# Substitutions in a nanobody against a DUF2787 protein

The target is a DUF2787 domain-containing protein from Vibrionaceae.

Target sequence: MDKPTTKNSLNFKSNQFPISEKLYLSIENAVNQTTPKELPNALTINFRDTTYSAENGGFHPVEIMICRDSDNLWEISYITDFAYSGGPYPELGIELDFNFKHNTFQQMSLATTLLNTRDVIEFYQIWENNFLSYIAIGAFDQVKVSM

Starting nanobody, numbered sequentially along the chain: EVQLVESGGGVVQPGGSLRLSCAASGFTSSNDVMYWYRQAAGIERELIASILSGDRTHYVDSVKGRFTISRDNSENTMYLQMNSLRAEDTGLYYCAKIPASLRNSPGQNVPDLLVWGQGTLVTVSS

Structure prediction before any mutation:
């Protein structure tokens, strides 16, 4: 059985926001599982628990967008977490948005605030630790990379 | 309130087998996510296996192929079948469960909110 394997080493720009090395490695692992011949300058990675529904609960989907510059240095554009709304017509919508491109943070229907504040950084670190723990237990049975 | 009680630990020779049980009581659901952790002396607890909704299973590399997690929802009991045991498998084995209401609680460190059993000791000695 001949499966060509291409490993993509993603060199990420330094970021004052405390995104962990484990998160960057999770992104790199997801990209390498797709093995495209040539990476575009922007990618989205979507982590999904296919059993998640408004009725049964489950793990919320997460989408991460990355982009690279002309020097082949990558950066995360946003990390977005989604949840079903309540009520009789639940729809999947943004629950949390960490927008690094615009330096904004939004939580559900609350007003958008600045990302690089102590409170948001502490909240992000808790969120990131949870997300990484969900990856570790196999919570996301579908990981898609879109170009 | 959910309570978890492990059983089935004991002393076994390398290459041997043991089957651990974790009985759950209180509010339970067939959609609950349950875990096995182990703790060797002087080391933090480590996740080794999980069973998710739809009885999907996940294993860390060190136990994959040797350990099998399963669940009997009619008895509210989770199992860990351990085969080909090695000396490094020695430790205190805990089952754990995330309460469904806390699973997606942004701002709370979910690993700190797990419900734990008391543990059952597994000793693999030559």
């Amino acid at each position: 059985m001949d499966k060509p394997t291409t490993k993509n080493s993603l060199n990420f720009k330094s970021n004052q926001f405390p995104i962990s090395e484990k998160l960057y490695l999770s992104i790199e692992n997801a990209v390498n599982q797709t093995t495209p011949k040539e990476l575009p300058n922007a990618l989205t990675i979507n982590f999904r628990d296919t059993t998640y529904s408004a009725e049964n609960g489950g793990f919320h989907p997460v989408e991460i967008m990355i982009c690279r510059d002309s020097d082949n240095l990558w950066e995360i554009s946003y990390i977005t977490d989604f949840a079903y709304s309540g009520g009789p017509y639940p729809e999947l919508g943004i629950e949390l948005d960490f927008n690094f491109k615009h330096n904004t943070f939004q939580q559900m229907s609350l007003a958008t605030t600045l990302l690089n504040t102590r409170d948001v950084i502490e909240f992000y670190q808790i969120w990131e630790n949870n997300f990484l723990s969900y990856i570790a237990i196999g919570a996301f049975d579908q990981v898609k990379v879109s170009m | 309130e959910v309570q978890l009680v492990e059983s089935g630990g004991g002393v076994v020779q390398p290459g041997g087998s043991l089957r651990l049980s974790c009985a759950a009581s209180g509010f339970t659901s067939s959609n609950d996510v349950m875990y096995w952790y182990r703790q060797a002396a002087g080391i933090e607890r480590e996740l080794i296996a999980s069973i998710l909704s739809g009885d999907r299973t996940h294993y860390v590399d060190s136990v994959k192929g040797r350990f099998t997690i399963s669940r009997d929802n009619s008895e509210n009991t989770m199992y860990l079948q351990m085969n080909s045991l090695r000396a490094e498998d020695t430790g205190l084995y805990y089952c754990a469960k995330i309460p469904a209401s806390l699973r997606n609680s942004p701002g709370q460190n979910v690993p700190d909110l797990l419900v734990w059993g008391q543990g059952t000791l597994v000793t693999v000695s030559s």

All structures and binding changes here are computed predictions, unconfirmed by measurement.

## 1. S to T at position 50

Problem: The binder's S50, in CDR2, hydrogen-bonds to the backbone of target I137. Would you expect S to T at position 50 to help this binder engage the target?

Solution: No, it is predicted to hinder engagement greatly, so the starting design remains the parent sequence. The mutant has no reliably modelled pose. This starting interface may have trouble accommodating threonine's extra methyl group.

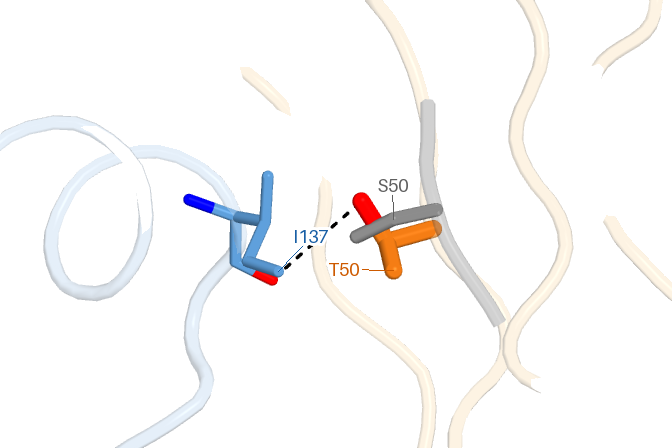
S to T at position 50, with the old side chain gray, the new one orange and target I137 blue. The close-ups each come from a single predicted structure, whose polar contacts are dashed; the discussion ignores those that don't recur across predictions.

## 2. V to L at position 33

Problem: V33, in CDR1, rests against target F59. If you tried V to L at position 33, what outcome would you anticipate?

Solution: A steep decline in predicted binding, and V33 stays. No dependable pose emerges. Both residues are hydrophobic, so leucine's greater length or different branching is the likelier difficulty.

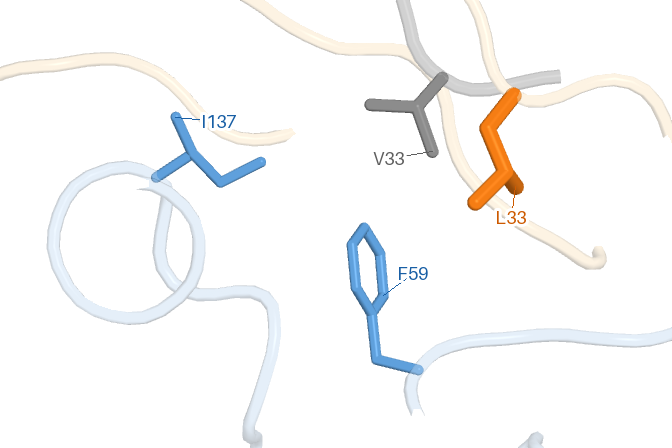
V to L at position 33, with target F59 and I137.

## 3. G to N at position 107

Problem: G107, in CDR3, just grazes target F123 and I126. What does G to N at position 107 do to binding?

Solution: It weakens predicted binding and is set aside. The mutant's placement is uncertain, but the loop may need glycine's small size or backbone freedom to lie against this helical surface.

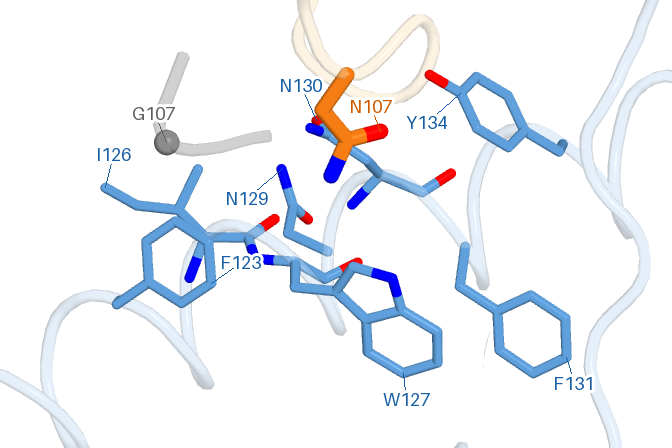
G to N at position 107, overlaid on the parent's pose, with target residues including F123, I126 and N130.

## 4. L to K at position 52

Problem: L52, in CDR2, sits against target A139. Would you expect L to K at position 52 to help engagement?

Solution: No, binding is predicted to suffer, and the parent sequence keeps leucine. The new contacts cannot be assigned with confidence. Placing a charge at a nonpolar contact is one plausible cost.

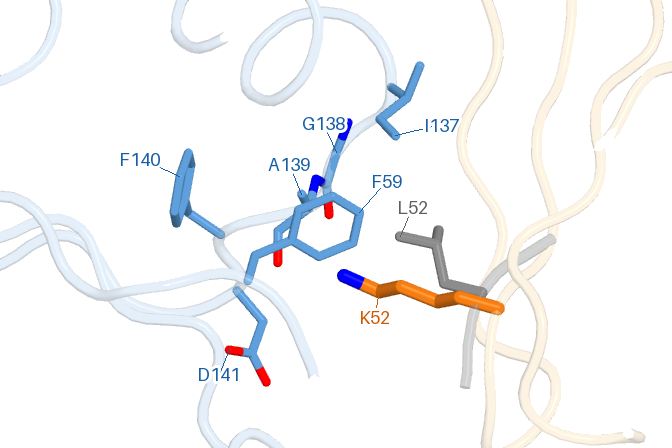
L to K at position 52, overlaid on the parent's pose, with target residues including F59, A139 and D141.

## 5. R to I at position 103

Problem: R103, in CDR3, leans on target F59, and its backbone hydrogen-bonds to target Y134. What would you anticipate from R to I at position 103?

Solution: A large predicted improvement, and this mutant becomes the parent sequence. I103 still meets target F59, which binder L52 now touches too, and the bond to target Y134 comes instead from the backbone of binder N104. A compact hydrophobic side chain probably suits the aromatic ring better than a long, charged one, letting its neighbours settle closer.

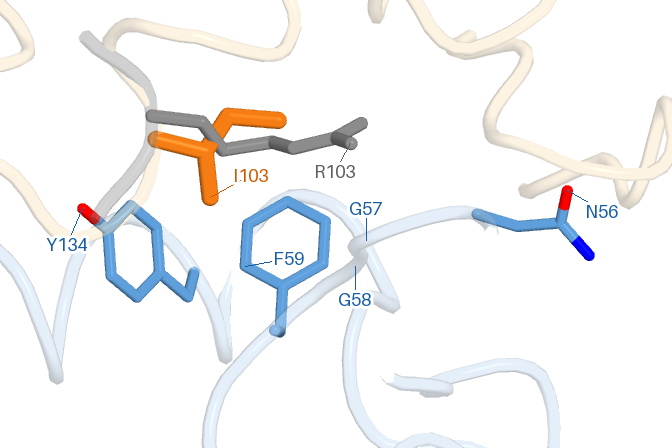
R to I at position 103, with target N56, G57, G58, F59 and Y134.

## 6. N to L at position 109

Problem: N109, in CDR3, forms a hydrogen bond with target N129, on a helix. What does N to L at position 109 do to binding?

Solution: It sharply weakens predicted binding, so N109 is retained. No convincing complex results. Leucine is similar in size to asparagine, but its side chain cannot hydrogen-bond, which suggests that the polar pairing matters.

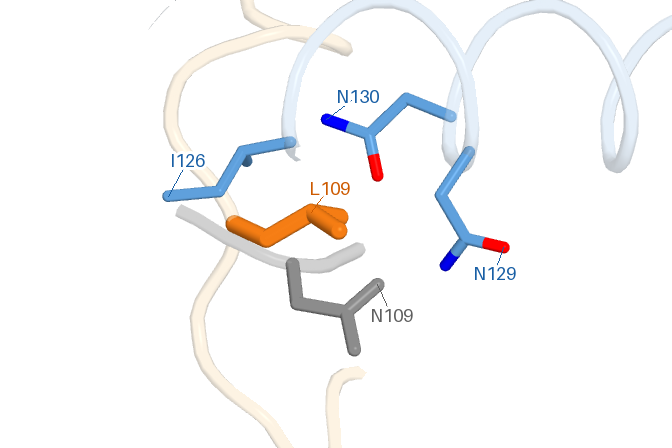
N to L at position 109, overlaid on the parent's pose, with target I126, N129 and N130.

## 7. N to L at position 104

Problem: N104, in CDR3, hydrogen-bonds to the backbone of target G58 and H60, and both touches and bonds to the H60 side chain. Its own backbone bonds to target Y134. Would you expect N to L at position 104 to help?

Solution: No, engagement is predicted to be much poorer, and the parent sequence stands. Without a trustworthy pose, the cause is tentative: a bulky nonpolar group may crowd this target loop or bury its polar groups without partners.

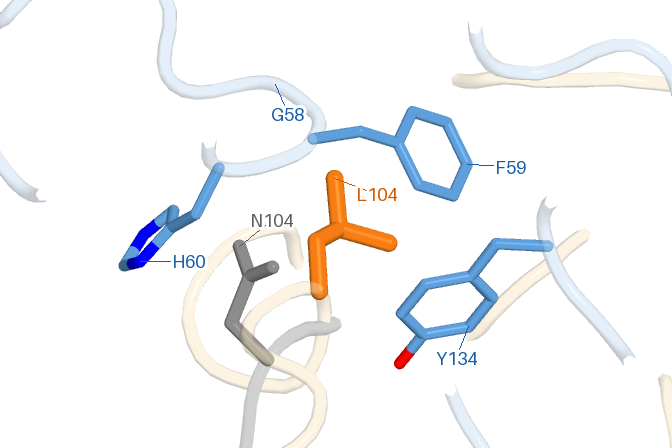
N to L at position 104, with target G58, F59, H60 and Y134.

## 8. L to Y at position 52

Problem: The binder's L52 now contacts both F59 and A139 of the target. If you tried L to Y at position 52, what would you anticipate?

Solution: A decline in predicted binding, so L52 stays. Tyrosine keeps both contacts and hydrogen-bonds to the backbone of target I137, G138 and A139. Binder N31, R56 and P111 also gain contacts with target N56, T51 and S133, respectively.

However, binder R56 loses its bond to the target backbone at G138, while binder H58 loses its bond at target A136 and its contact with target I137. The larger ring seems to unsettle its neighbours at a cost the additions do not repay.

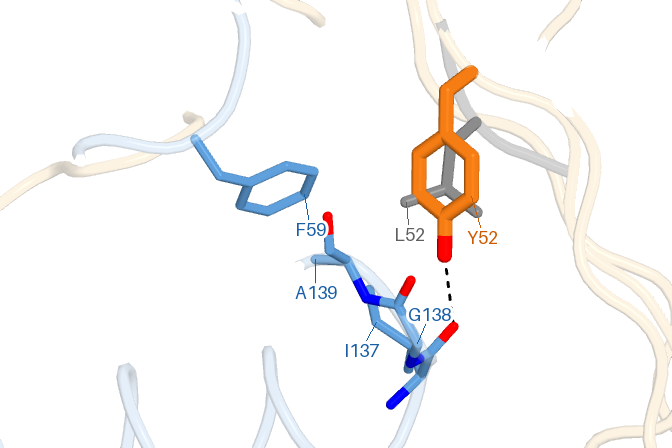
L to Y at position 52, with target F59, I137, G138 and A139.

## 9. P to E at position 111

Problem: P111, in CDR3, only brushes target N129, N130 and S133. What does P to E at position 111 do to binding?

Solution: It strengthens predicted binding and joins I103 in the parent sequence. E111 hydrogen-bonds to target N129 and S133, and binder N104 gains contact with target F59. The carboxylate likely suits this polar helix face because it accepts hydrogen bonds that proline's ring cannot.

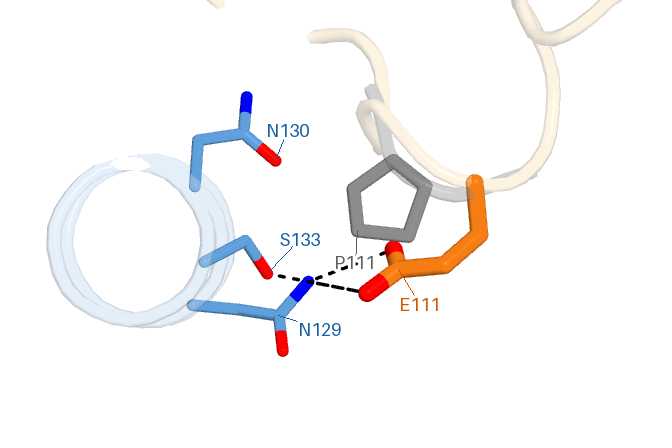
P to E at position 111, with target N129, N130 and S133.

## 10. N to S at position 31

Problem: N31, in CDR1, hydrogen-bonds to the backbone of target N56. Would you expect N to S at position 31 to help engagement?

Solution: No, predicted engagement seems unaffected, and N31 is kept. The shorter serine loses the bond and scarcely reaches target N56. That bond may be worth little, perhaps because water can replace it.

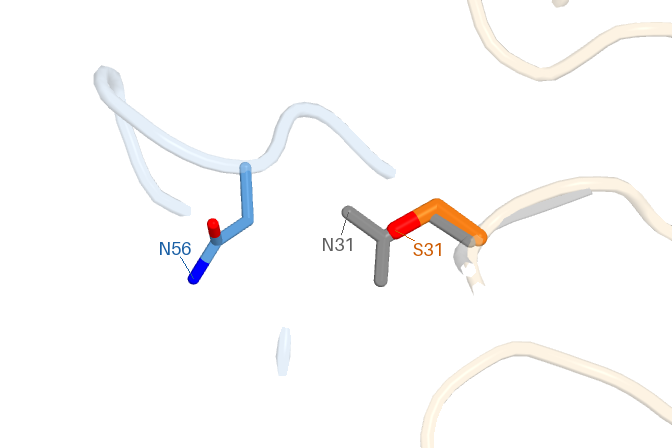
N to S at position 31, with target N56.

## 11. Y to F at position 35

Problem: Y35, in CDR1, lies against target I137. What outcome would you anticipate from Y to F at position 35?

Solution: Essentially no change in predicted binding, and the parent sequence keeps tyrosine. Phenylalanine preserves the contact with target I137, suggesting that the ring does the work and the hydroxyl is dispensable.

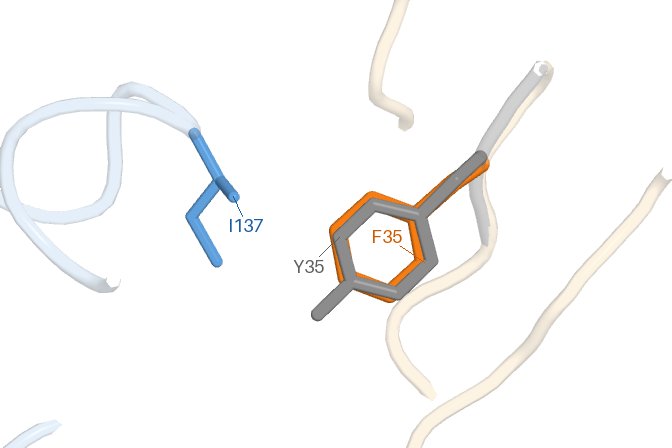
Y to F at position 35, with target I137.

## 12. S to Y at position 53

Problem: S53, in CDR2, makes only glancing contact with target T51. What does S to Y at position 53 do to binding?

Solution: Nothing notable: predicted binding holds steady, and S53 stays. Tyrosine rests on target N56, while binder N104 loses contact with target F59. These changes may offset each other, or both may be minor.

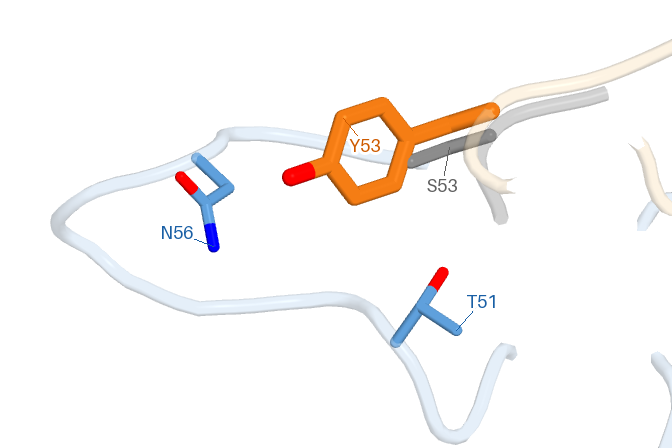
S to Y at position 53, with target T51 and N56.

## 13. N to G at position 104

Problem: The binder's N104 hydrogen-bonds to target G58 and H60, nestles against target F59 and H60, and bonds through its backbone to target Y134. Would you expect N to G at position 104 to help?

Solution: No, predicted engagement is about the same, and the substitution is not carried forward. Glycine keeps only the backbone bond to target Y134. Binder N31 gains packing against target N56 and bonds to the target backbone at T51 and G57. Meanwhile, binder L47 loses contact with target I137, binder S50 loses its bond there, and binder H58 parts from target G138.

The amide therefore appears dispensable in this parent. Leucine's earlier penalty may owe more to nonpolar bulk than to lost bonds, although its parent sequence differs.

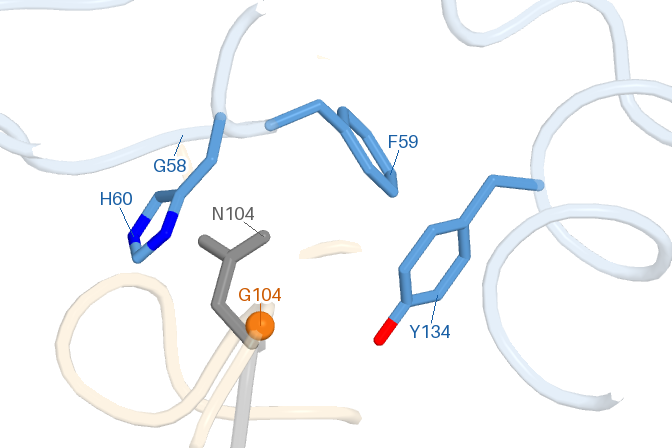
N to G at position 104, with target G58, F59, H60 and Y134.

## 14. V to P at position 110

Problem: V110, in CDR3, contacts target N130 and Y134, and its backbone hydrogen-bonds to that same N130. If you tried V to P at position 110, what would you anticipate?

Solution: A large predicted decline, so V110 remains. Proline touches target N130 but loses the bond and the contact with target Y134. Binder E111 also loses its bonds to target N129 and S133. Proline lacks a backbone NH and restricts the chain, which probably pulls this segment out of alignment with the helix.

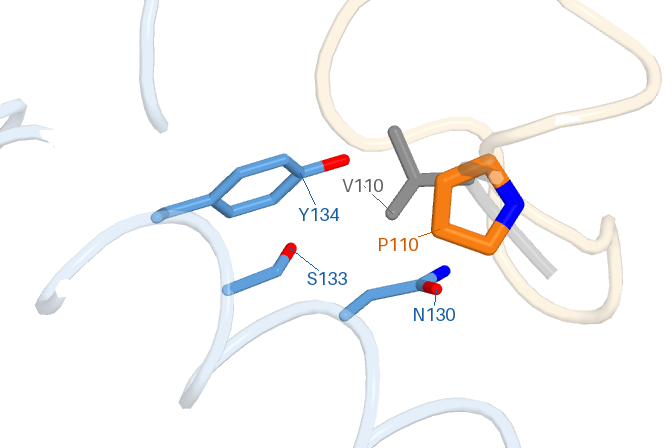
V to P at position 110, with target N130, S133 and Y134.

## 15. S to T at position 50

Problem: In the parent sequence carrying I103 and E111, S50 still hydrogen-bonds to the backbone of target I137. What does S to T at position 50 do here?

Solution: Predicted binding holds steady, and serine is kept. Threonine trades the hydrogen bond for packing against target I137. The contrast with mutant 1 suggests that a better-anchored CDR3 lets the interface absorb a change the starting design cannot.

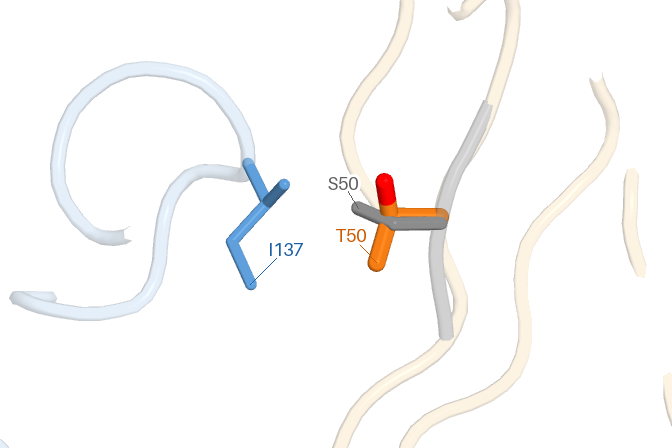
S to T at position 50, with target I137.

## 16. I to L at position 98

Problem: I98, in CDR3, has no consistent contact with the target. Would you expect I to L at position 98 to help engagement?

Solution: Yes, it is predicted to help, and this mutant becomes the parent sequence. Leucine only skims target Y134, and the binder's framework residue L47 loses contact with target I137. These contacts do not explain the gain.

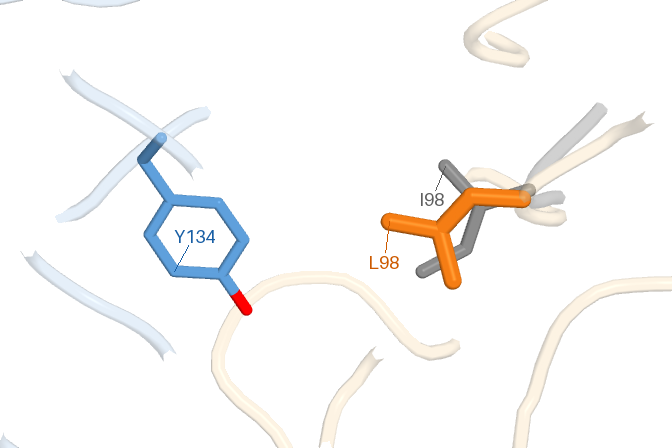
I to L at position 98, with target Y134.

## The resulting design and the target's preferences

The best design combines I to L at position 98, R to I at position 103 and P to E at position 111. Its predicted binding is far better than the start's, and its interface is modelled with confidence.

Final sequence: EVQLVESGGGVVQPGGSLRLSCAASGFTSSNDVMYWYRQAAGIERELIASILSGDRTHYVDSVKGRFTISRDNSENTMYLQMNSLRAEDTGLYYCAKLPASLINSPGQNVEDLLVWGQGTLVTVSS

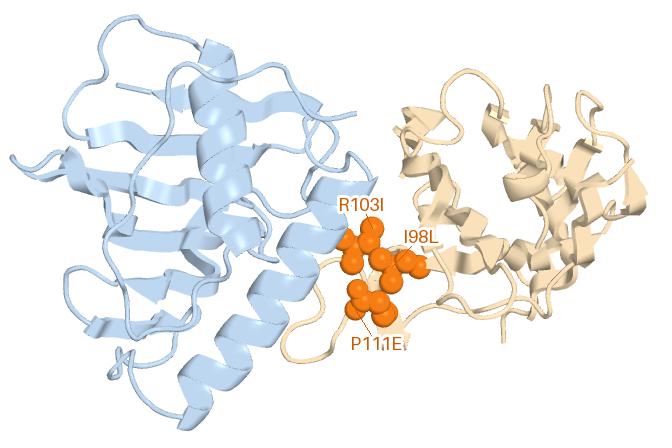
The whole final complex, with the target pale blue, the binder pale orange and the side chains that differ from the start as orange spheres.

Around target F59, the predictions favor compact hydrophobic side chains on the binder: V33, L52 and especially I103. Along the target's helical N129, N130 and S133, they favor hydrogen-bonding partners: binder N109, E111 and the backbone of V110. Nearby in the binder, they prefer glycine at 107 and leucine at 98.

The target stretch from A136 to A139 is met by an aromatic ring at binder position 35 and by hydrogen bonds from binder S50, R56 and H58. Binder R56 also forms salt bridges with target D49 and D141, though no mutant tests position 56 or 58 directly.

In the binder, the predictions argue against leucine at 33, 104 or 109, lysine or tyrosine at 52, arginine at 103, asparagine at 107 and proline at 110. They tolerate serine at 31, phenylalanine at 35, tyrosine at 53 and glycine at 104. Serine is the safer choice at 50, where threonine's predicted effect depends on the rest of the sequence.